User: How does this 65-residue minibinder sit on its target, profilin from Rosoideae?

Target: MSIPPTWDMYVEEYLMKIENSRQLKAGAIIGPGAYIWAQTDEFPTFKEAEMTSIMREFRDPGTLESLSFGGKTYMEIQHVGDSVIRARIPDSNSGITIAKTWTIHLIGLYDQTPKECSQIVENLGIYIKGKGH

Starting design: SEERERRRRIFWERLQRLIKLLEAADRKRARGEGVTEEEVREIEEADREADEAMRKLFPGFPLPQ

Predicted starting complex, target first:
Amino acid sequence: MSIPPTWDMYVEEYLMKIENSRQLKAGAIIGPGAYIWAQTDEFPTFKEAEMTSIMREFRDPGTLESLSFGGKTYMEIQHVGDSVIRARIPDSNSGITIAKTWTIHLIGLYDQTPKECSQIVENLGIYIKGKGH
Amino acid sequence: SEERERRRRIFWERLQRLIKLLEAADRKRARGEGVTEEEVREIEEADREADEAMRKLFPGFPLPQ
Repeated sequence: MSIPPTWDMYVEEYLMKIENSRQLKAGAIIGPGAYIWAQTDEFPTFKEAEMTSIMREFRDPGTLESLSFGGKTYMEIQHVGDSVIRARIPDSNSGITIAKTWTIHLIGLYDQTPKECSQIVENLGIYIKGKGH
Repeated sequence: SEERERRRRIFWERLQRLIKLLEAADRKRARGEGVTEEEVREIEEADREADEAMRKLFPGFPLPQ
């Protein structure tokens, strides 16, 4: 019996479903070199350069004035500690949250309840990092 | 299913408790205070409880490599 890709389970069973009726619009786990280890079907196509810019923003906070990802431009970039970036589309409930661990970036996109949706991504990021990833 | 949804909710609640304890400890360290042995034990217990909930939700495997 082969084991299904377990990163897919973190996306489908935790990231997308961990909060009762609250759901992200799309989610992904991005491994080293900007490789997609798991994503939902609705996760947008993104450029490697967009991911590289996010990685640089984690390393050097305050470099980006806006965050371009997957065909959208997010504003109001906020750092939460050294491991989380949030950004929002102004005057909307839409946004992106990125949690960086030792080995991956966990990305969640949402169109509702920004604080609660961001917390899903952030909390799962902390758990994964605490287990050595 | 309703059972898997229940298991997800339990994991989420235990994870939230763990994170609250970690944040409280971080705030104490930022103030120059030490974390007590009792606080360490609470964090370790919360961590074990989150892991148990994770295993019930998705038994059989550690985190992927």

Reply: Its first helix lays F11, W12, L15 and I19 across target Y14, I18, N123 and Y127. Its second helix and trailing loop cover target Y10 and its neighbours, and salt bridges reach target E13 and K131. All structures and binding effects here are computed, not measured.

User: Binder R8, in the first helix, pairs with target E13 and rests against K17. With R8H, would binding get stronger?

Reply: No, it is predicted to weaken sharply, and no reliable pose emerges. Histidine, shorter and mostly neutral, probably cannot keep the salt bridge.

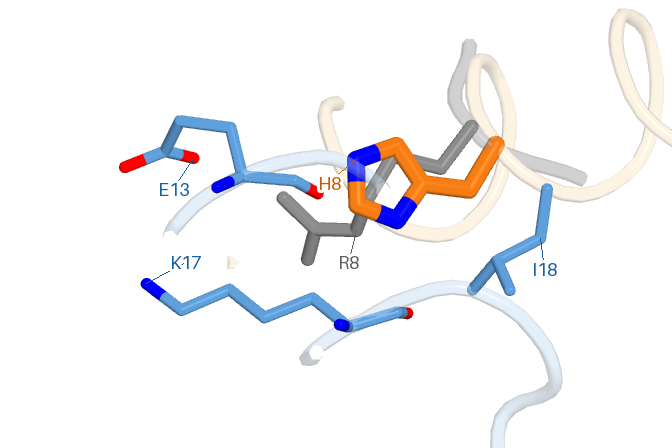
R8H, with the old side chain gray, the new one orange, and target E13, K17 and I18 blue. Each close-up shows one of several predicted models, with close polar atoms joined by dashes; some don't hold up in repeat predictions, and the text doesn't count them.

User: Binder I19 touches target N123 and I126; loop residue L63 touches target Y10, I128, K131 and H133. Does binding rise after I19V/L63F?

Reply: Yes, predicted binding rises, and both edits carry forward. V19 keeps the same partners, F63 adds target W7 and Y127, and binder F61 reaches target K131. Broader loop packing may help, though neither edit is isolated.

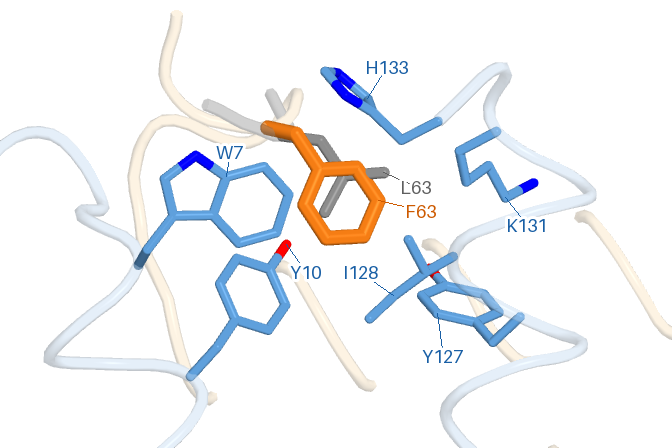
L63F among target W7, Y10, Y127 and H133.

User: Binder A50, in the second helix, grazes target Y127, which F63 also contacts. Is A50L/F63M worse than the best design so far?

Reply: Yes, it is predicted to be much worse. L50 meets target Y127, but M63 loses target Y127 and I128, and binder D51 loses its hydrogen bond to that tyrosine. Crowding or the missing ring could be responsible.

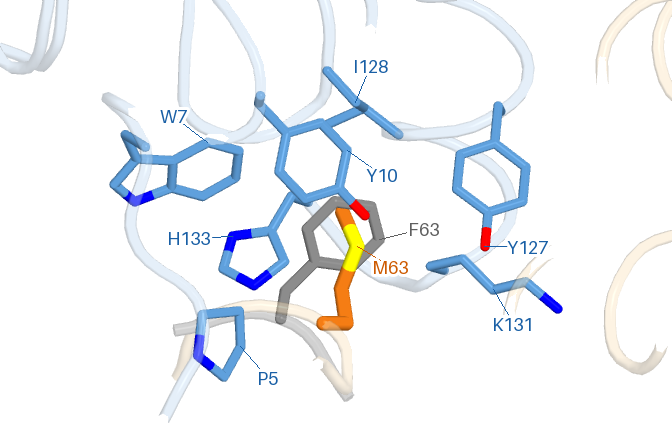
F63M near target W7, Y10, Y127 and I128.

User: Binder F61, in the loop, leans on target K131. How would F61V change engagement?

Reply: It weakens modelled engagement. V61 touches target M9 instead, and binder L57 and F58 leave target Y14, suggesting that the small, branched side chain reseats the loop.

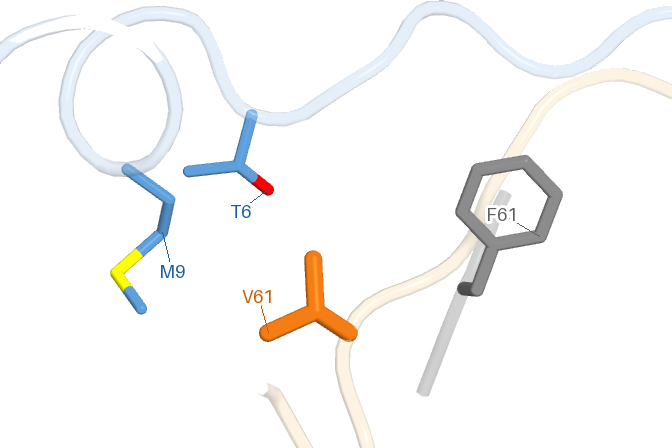
F61V by target T6 and M9, with the old binder overlaid on the new pose.

User: Binder R8 pairs with target E13, while loop residue F58 touches target M9, E13 and Y14. Does R8F/F58L leave affinity intact?

Reply: No, predicted affinity drops steeply. F8 lies against target E13, Y14, K17 and I18, and L58 against target M9 and Y10. Packing may be a poor substitute for the salt bridge, but either edit could contribute.

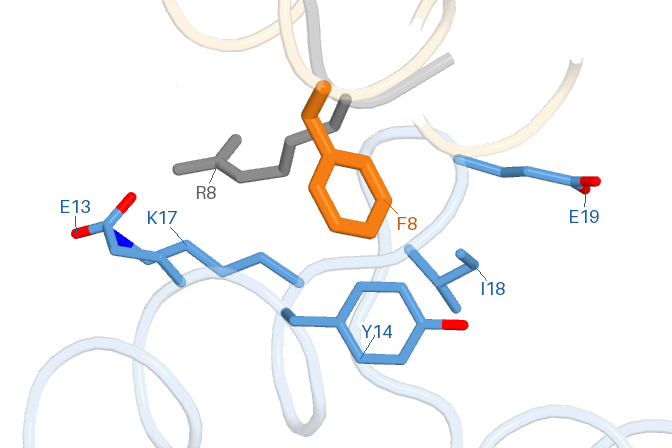
R8F beside target E13, Y14, K17 and I18.

User: Binder L15 sits against target N123 and Y127. Would L15A make binding stronger?

Reply: No, binding is expected to weaken greatly, with no dependable pose. Alanine probably leaves a hollow in the middle of the interface.

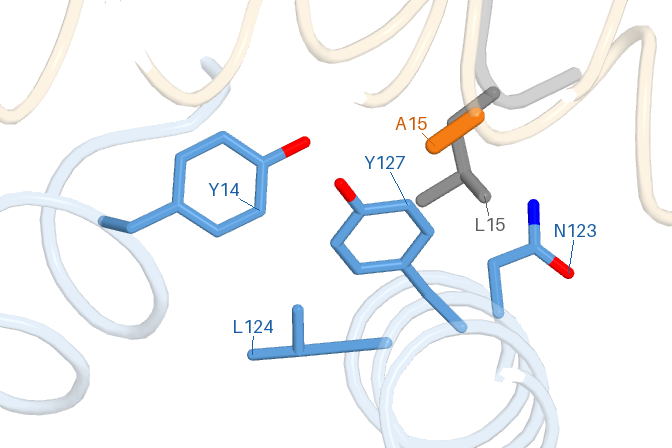
L15A overlaid on the earlier pose, near target Y14, N123, L124 and Y127.

User: Binder M54, in the second helix, contacts target Y10 and Y127. Determine whether binding rises after M54F.

Reply: Yes, computed binding rises, and this mutant becomes the best design so far. F54 touches the same tyrosines, probably fitting them better as a rigid aromatic ring. Target Y14 trades binder L57 and F58 for W12 and L15, while binder F61 moves from target K131 to T6.

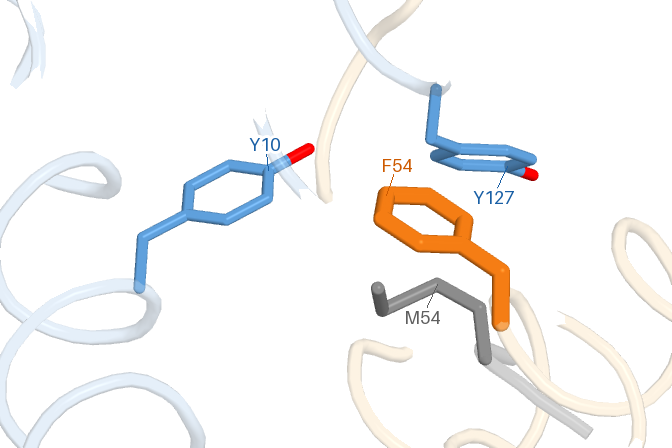
M54F with target Y10 and Y127.

User: Binder F63 now touches target Y10, I128, K131 and H133. Is the F63L mutant a worse binder?

Reply: Yes, it is predicted to be worse. L63 contacts only target Y127, so leucine seems to fill this site less well in the present loop.

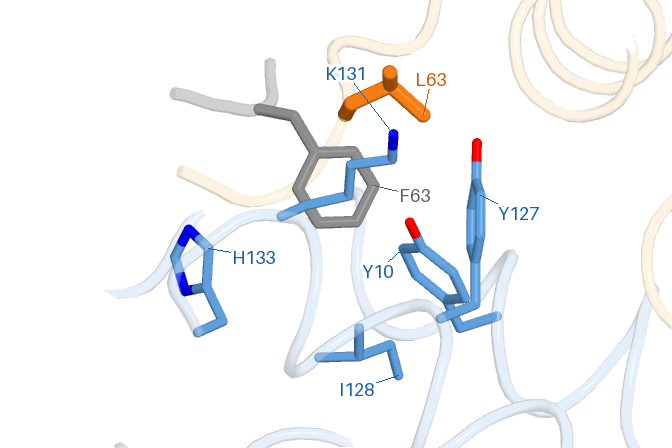
F63L near target Y10, Y127, I128, K131 and H133.

User: Binder W12 hydrogen-bonds to target E19 and covers a patch including I18 and I120; binder L15 touches target Y14, N123 and Y127. How would W12F/L15N change engagement?

Reply: It greatly weakens predicted engagement. F12 touches target I18, R22 and I120 but loses the hydrogen bond. N15 keeps target Y127 and bonds to the backbone of N123. A smaller ring and a polar group in a hydrophobic site may both cost.

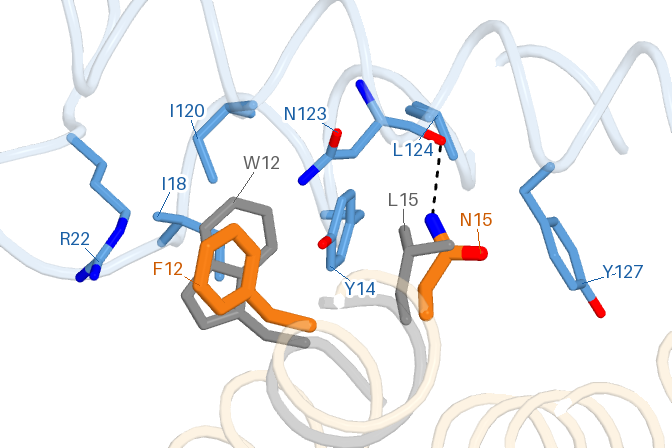
W12F/L15N among target I18, R22, I120, N123 and Y127.

User: Binder E5, in the first helix, brushes target N20, and R8 contacts target E13, K17 and I18. Is affinity intact after E5N/R8W?

Reply: No, expected affinity falls sharply, and the pose is uncertain. Losing arginine's charge is a plausible cause, though E5N may contribute.

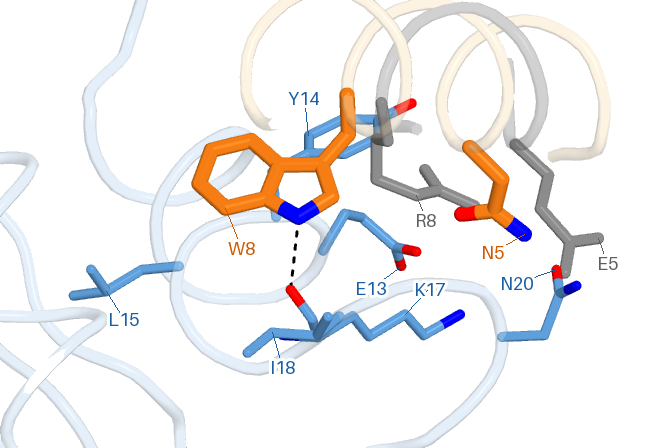
E5N/R8W near target E13, K17, I18 and N20.

User: Binder G60, in the loop, has no lasting target contact; F63 touches target Y10, I128, K131 and H133. If the binder carried G60N/F63L, would binding strengthen?

Reply: Yes, it is predicted to strengthen, and both edits stay. L63 rests on target Y10, Y127 and K131. Backbone hydrogen bonds form from binder F61 and L63 to target Y10, and from binder P64 to target H133. Since F63L alone hurts, N60 appears to make the difference, perhaps by reshaping the loop.

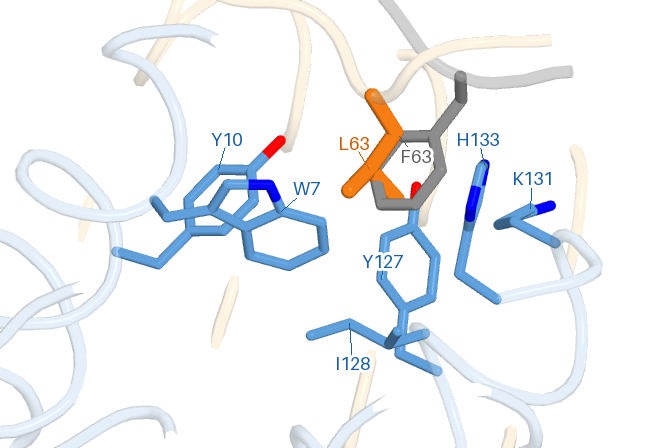
F63L beside target Y10, Y127, K131 and H133.

User: Binder E45, in the second helix, makes no stable target contact; F58 touches target M9, Y10 and E13. Does binding rise with E45R/F58L?

Reply: No, predicted binding falls. R45 stays off the interface, while L58 swaps target Y10 for Y14, which binder W12 and L15 release. That repacking may explain the decline.

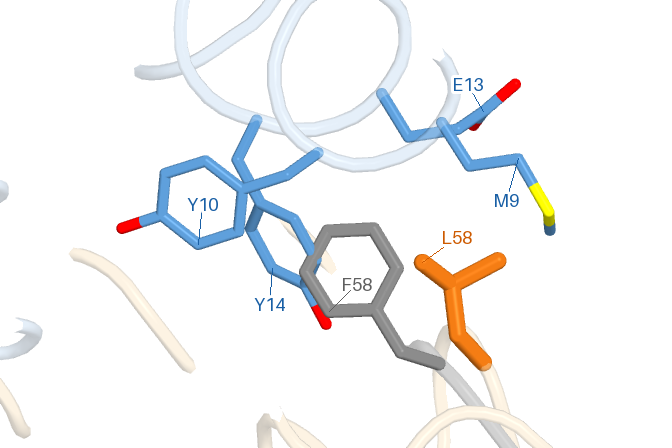
F58L with target M9, Y10, E13 and Y14.

User: Binder L22, in the first helix, skims target I126, and F54 meets target Y10 and Y127. Is L22W/F54L worse than the best design so far?

Reply: Yes, much worse in the prediction. W22 finds no consistent partner. L54 keeps both tyrosines, but target Y10 loses packing from binder F58 and L63 and its hydrogen bond with F61. The ring at 54 may support the loop, though the edits' effects are not separated.

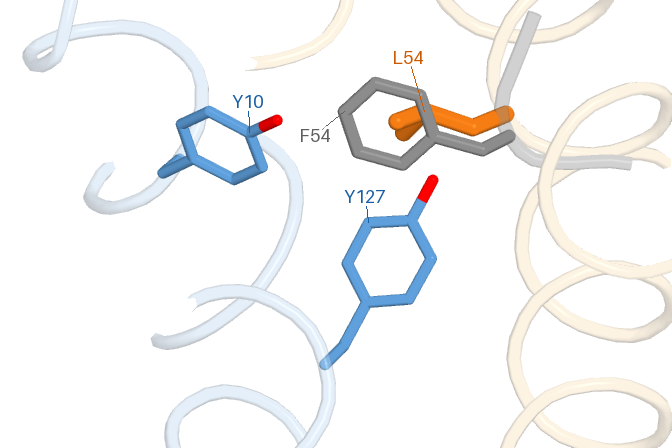
F54L against target Y10 and Y127.

User: Binder F11 touches target Y14 and Y127; D51, in the second helix, bonds to target Y127 and K131. How would F11W/D51E affect engagement?

Reply: It severely weakens modelled engagement, leaving no trustworthy pose. Both side chains grow, possibly crowding target Y127.

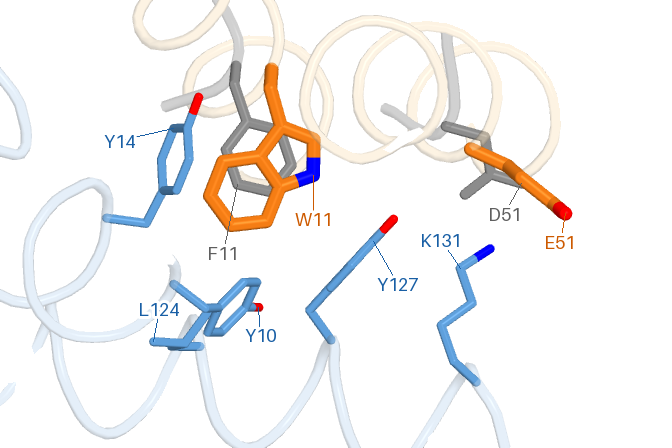
F11W/D51E near target Y14, Y127 and K131.

User: Binder F61 lies against target P5, T6 and M9, with a backbone hydrogen bond to Y10. Does F61L preserve affinity?

Reply: No, computed affinity drops a long way. L61 keeps target T6 and M9 but loses P5 and the hydrogen bond, and binder F58 and L63 stop packing against target Y10. The ring probably anchors the loop.

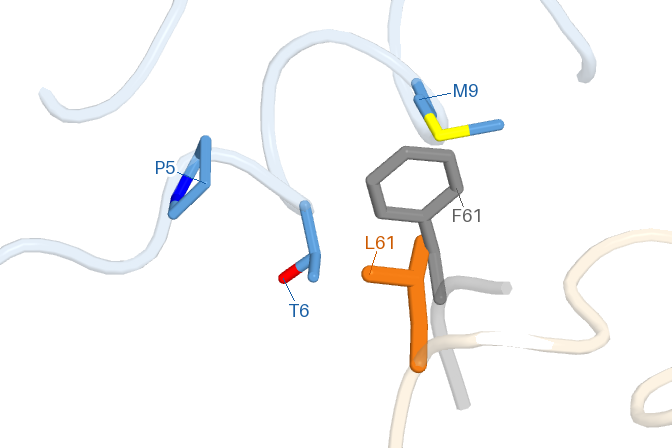
F61L by target P5, T6 and M9.

User: Binder D51 bonds to target Y127 and K131, and F58 covers target M9, Y10 and E13. Would binding get stronger with D51F/F58M?

Reply: No, it is expected to be far weaker, and no convincing pose appears. Phenylalanine cannot make aspartate's polar bonds, and losing the ring at 58 may add to the cost.

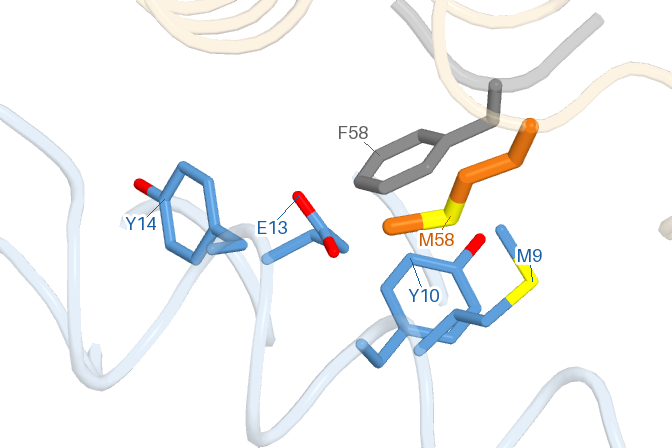
F58M near target M9, Y10, E13 and Y14.

User: Binder R8 pairs with target E13, while L18, on the same helix, just reaches target Y127. Determine whether binding rises after R8Q/L18Y.

Reply: No, predicted binding falls steeply. Q8 keeps target K17 and I18 without the salt bridge, Y18 settles on target Y127, and binder F58 and F61 lose contacts with target Y10. The missing charge again looks likely to matter, though L18Y may too.

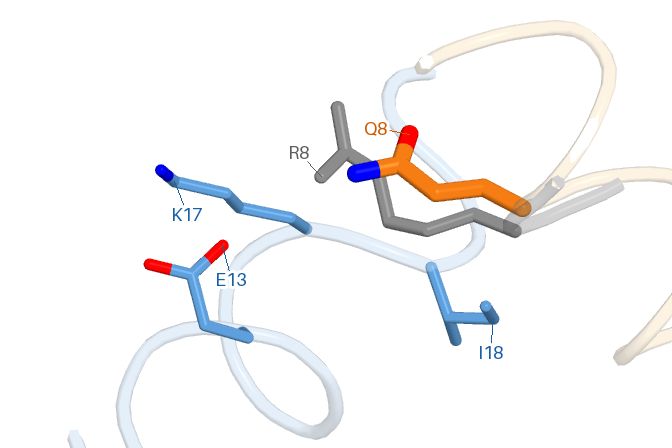
R8Q beside target E13, K17 and I18.

User: Binder F58 contacts target M9, Y10 and E13. Is F58L alone worse than the best design so far?

Reply: Yes, it is predicted to be worse. L58 trades target Y10 for Y14, with the same repacking as in E45R/F58L, so removing this ring seems enough to explain both results.

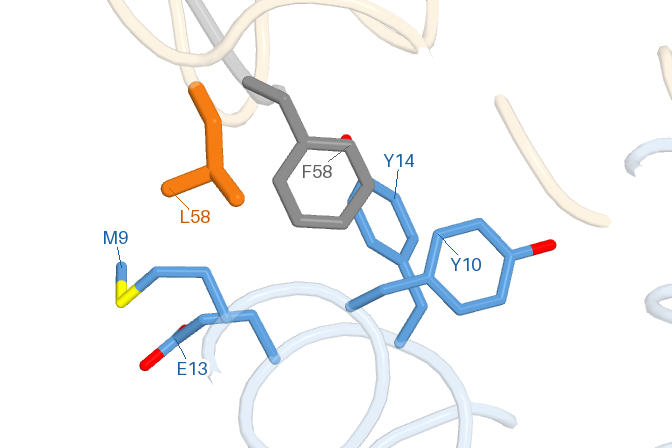
F58L among target M9, Y10, E13 and Y14.

User: Which design is best overall, and what does this target want?

Reply: The design carrying I19V/M54F/G60N, with position 63 back at leucine, is predicted to bind far better than the start, with a confidently modelled interface.

Final design: SEERERRRRIFWERLQRLVKLLEAADRKRARGEGVTEEEVREIEEADREADEAFRKLFPNFPLPQ

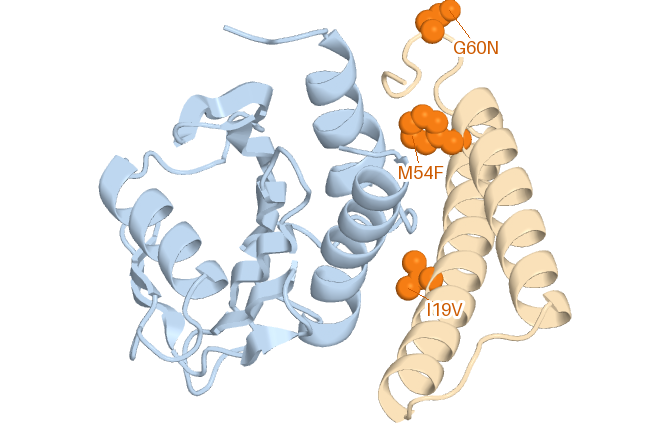
The final complex, with the target pale blue, the binder pale orange and changed side chains as orange spheres.

The predictions favor a close-fitting hydrophobic surface over target Y10, Y14 and Y127: leucine at binder 15 and phenylalanine at 54, alongside F11 and W12. Around it, they favor binder R8 facing target E13, and D51 facing target Y127 and K131, although the evidence for 11, 12 and 51 comes only from paired edits.

In the binder's loop, they favor phenylalanines at 58 and 61 and backbone hydrogen bonds to target Y10 and H133. Position 63 depends on context: phenylalanine beats leucine with G60, but leucine with N60 does better still. The changes to avoid are removing the charge at 8, shrinking 15 and replacing the rings at 58 or 61 with aliphatic side chains.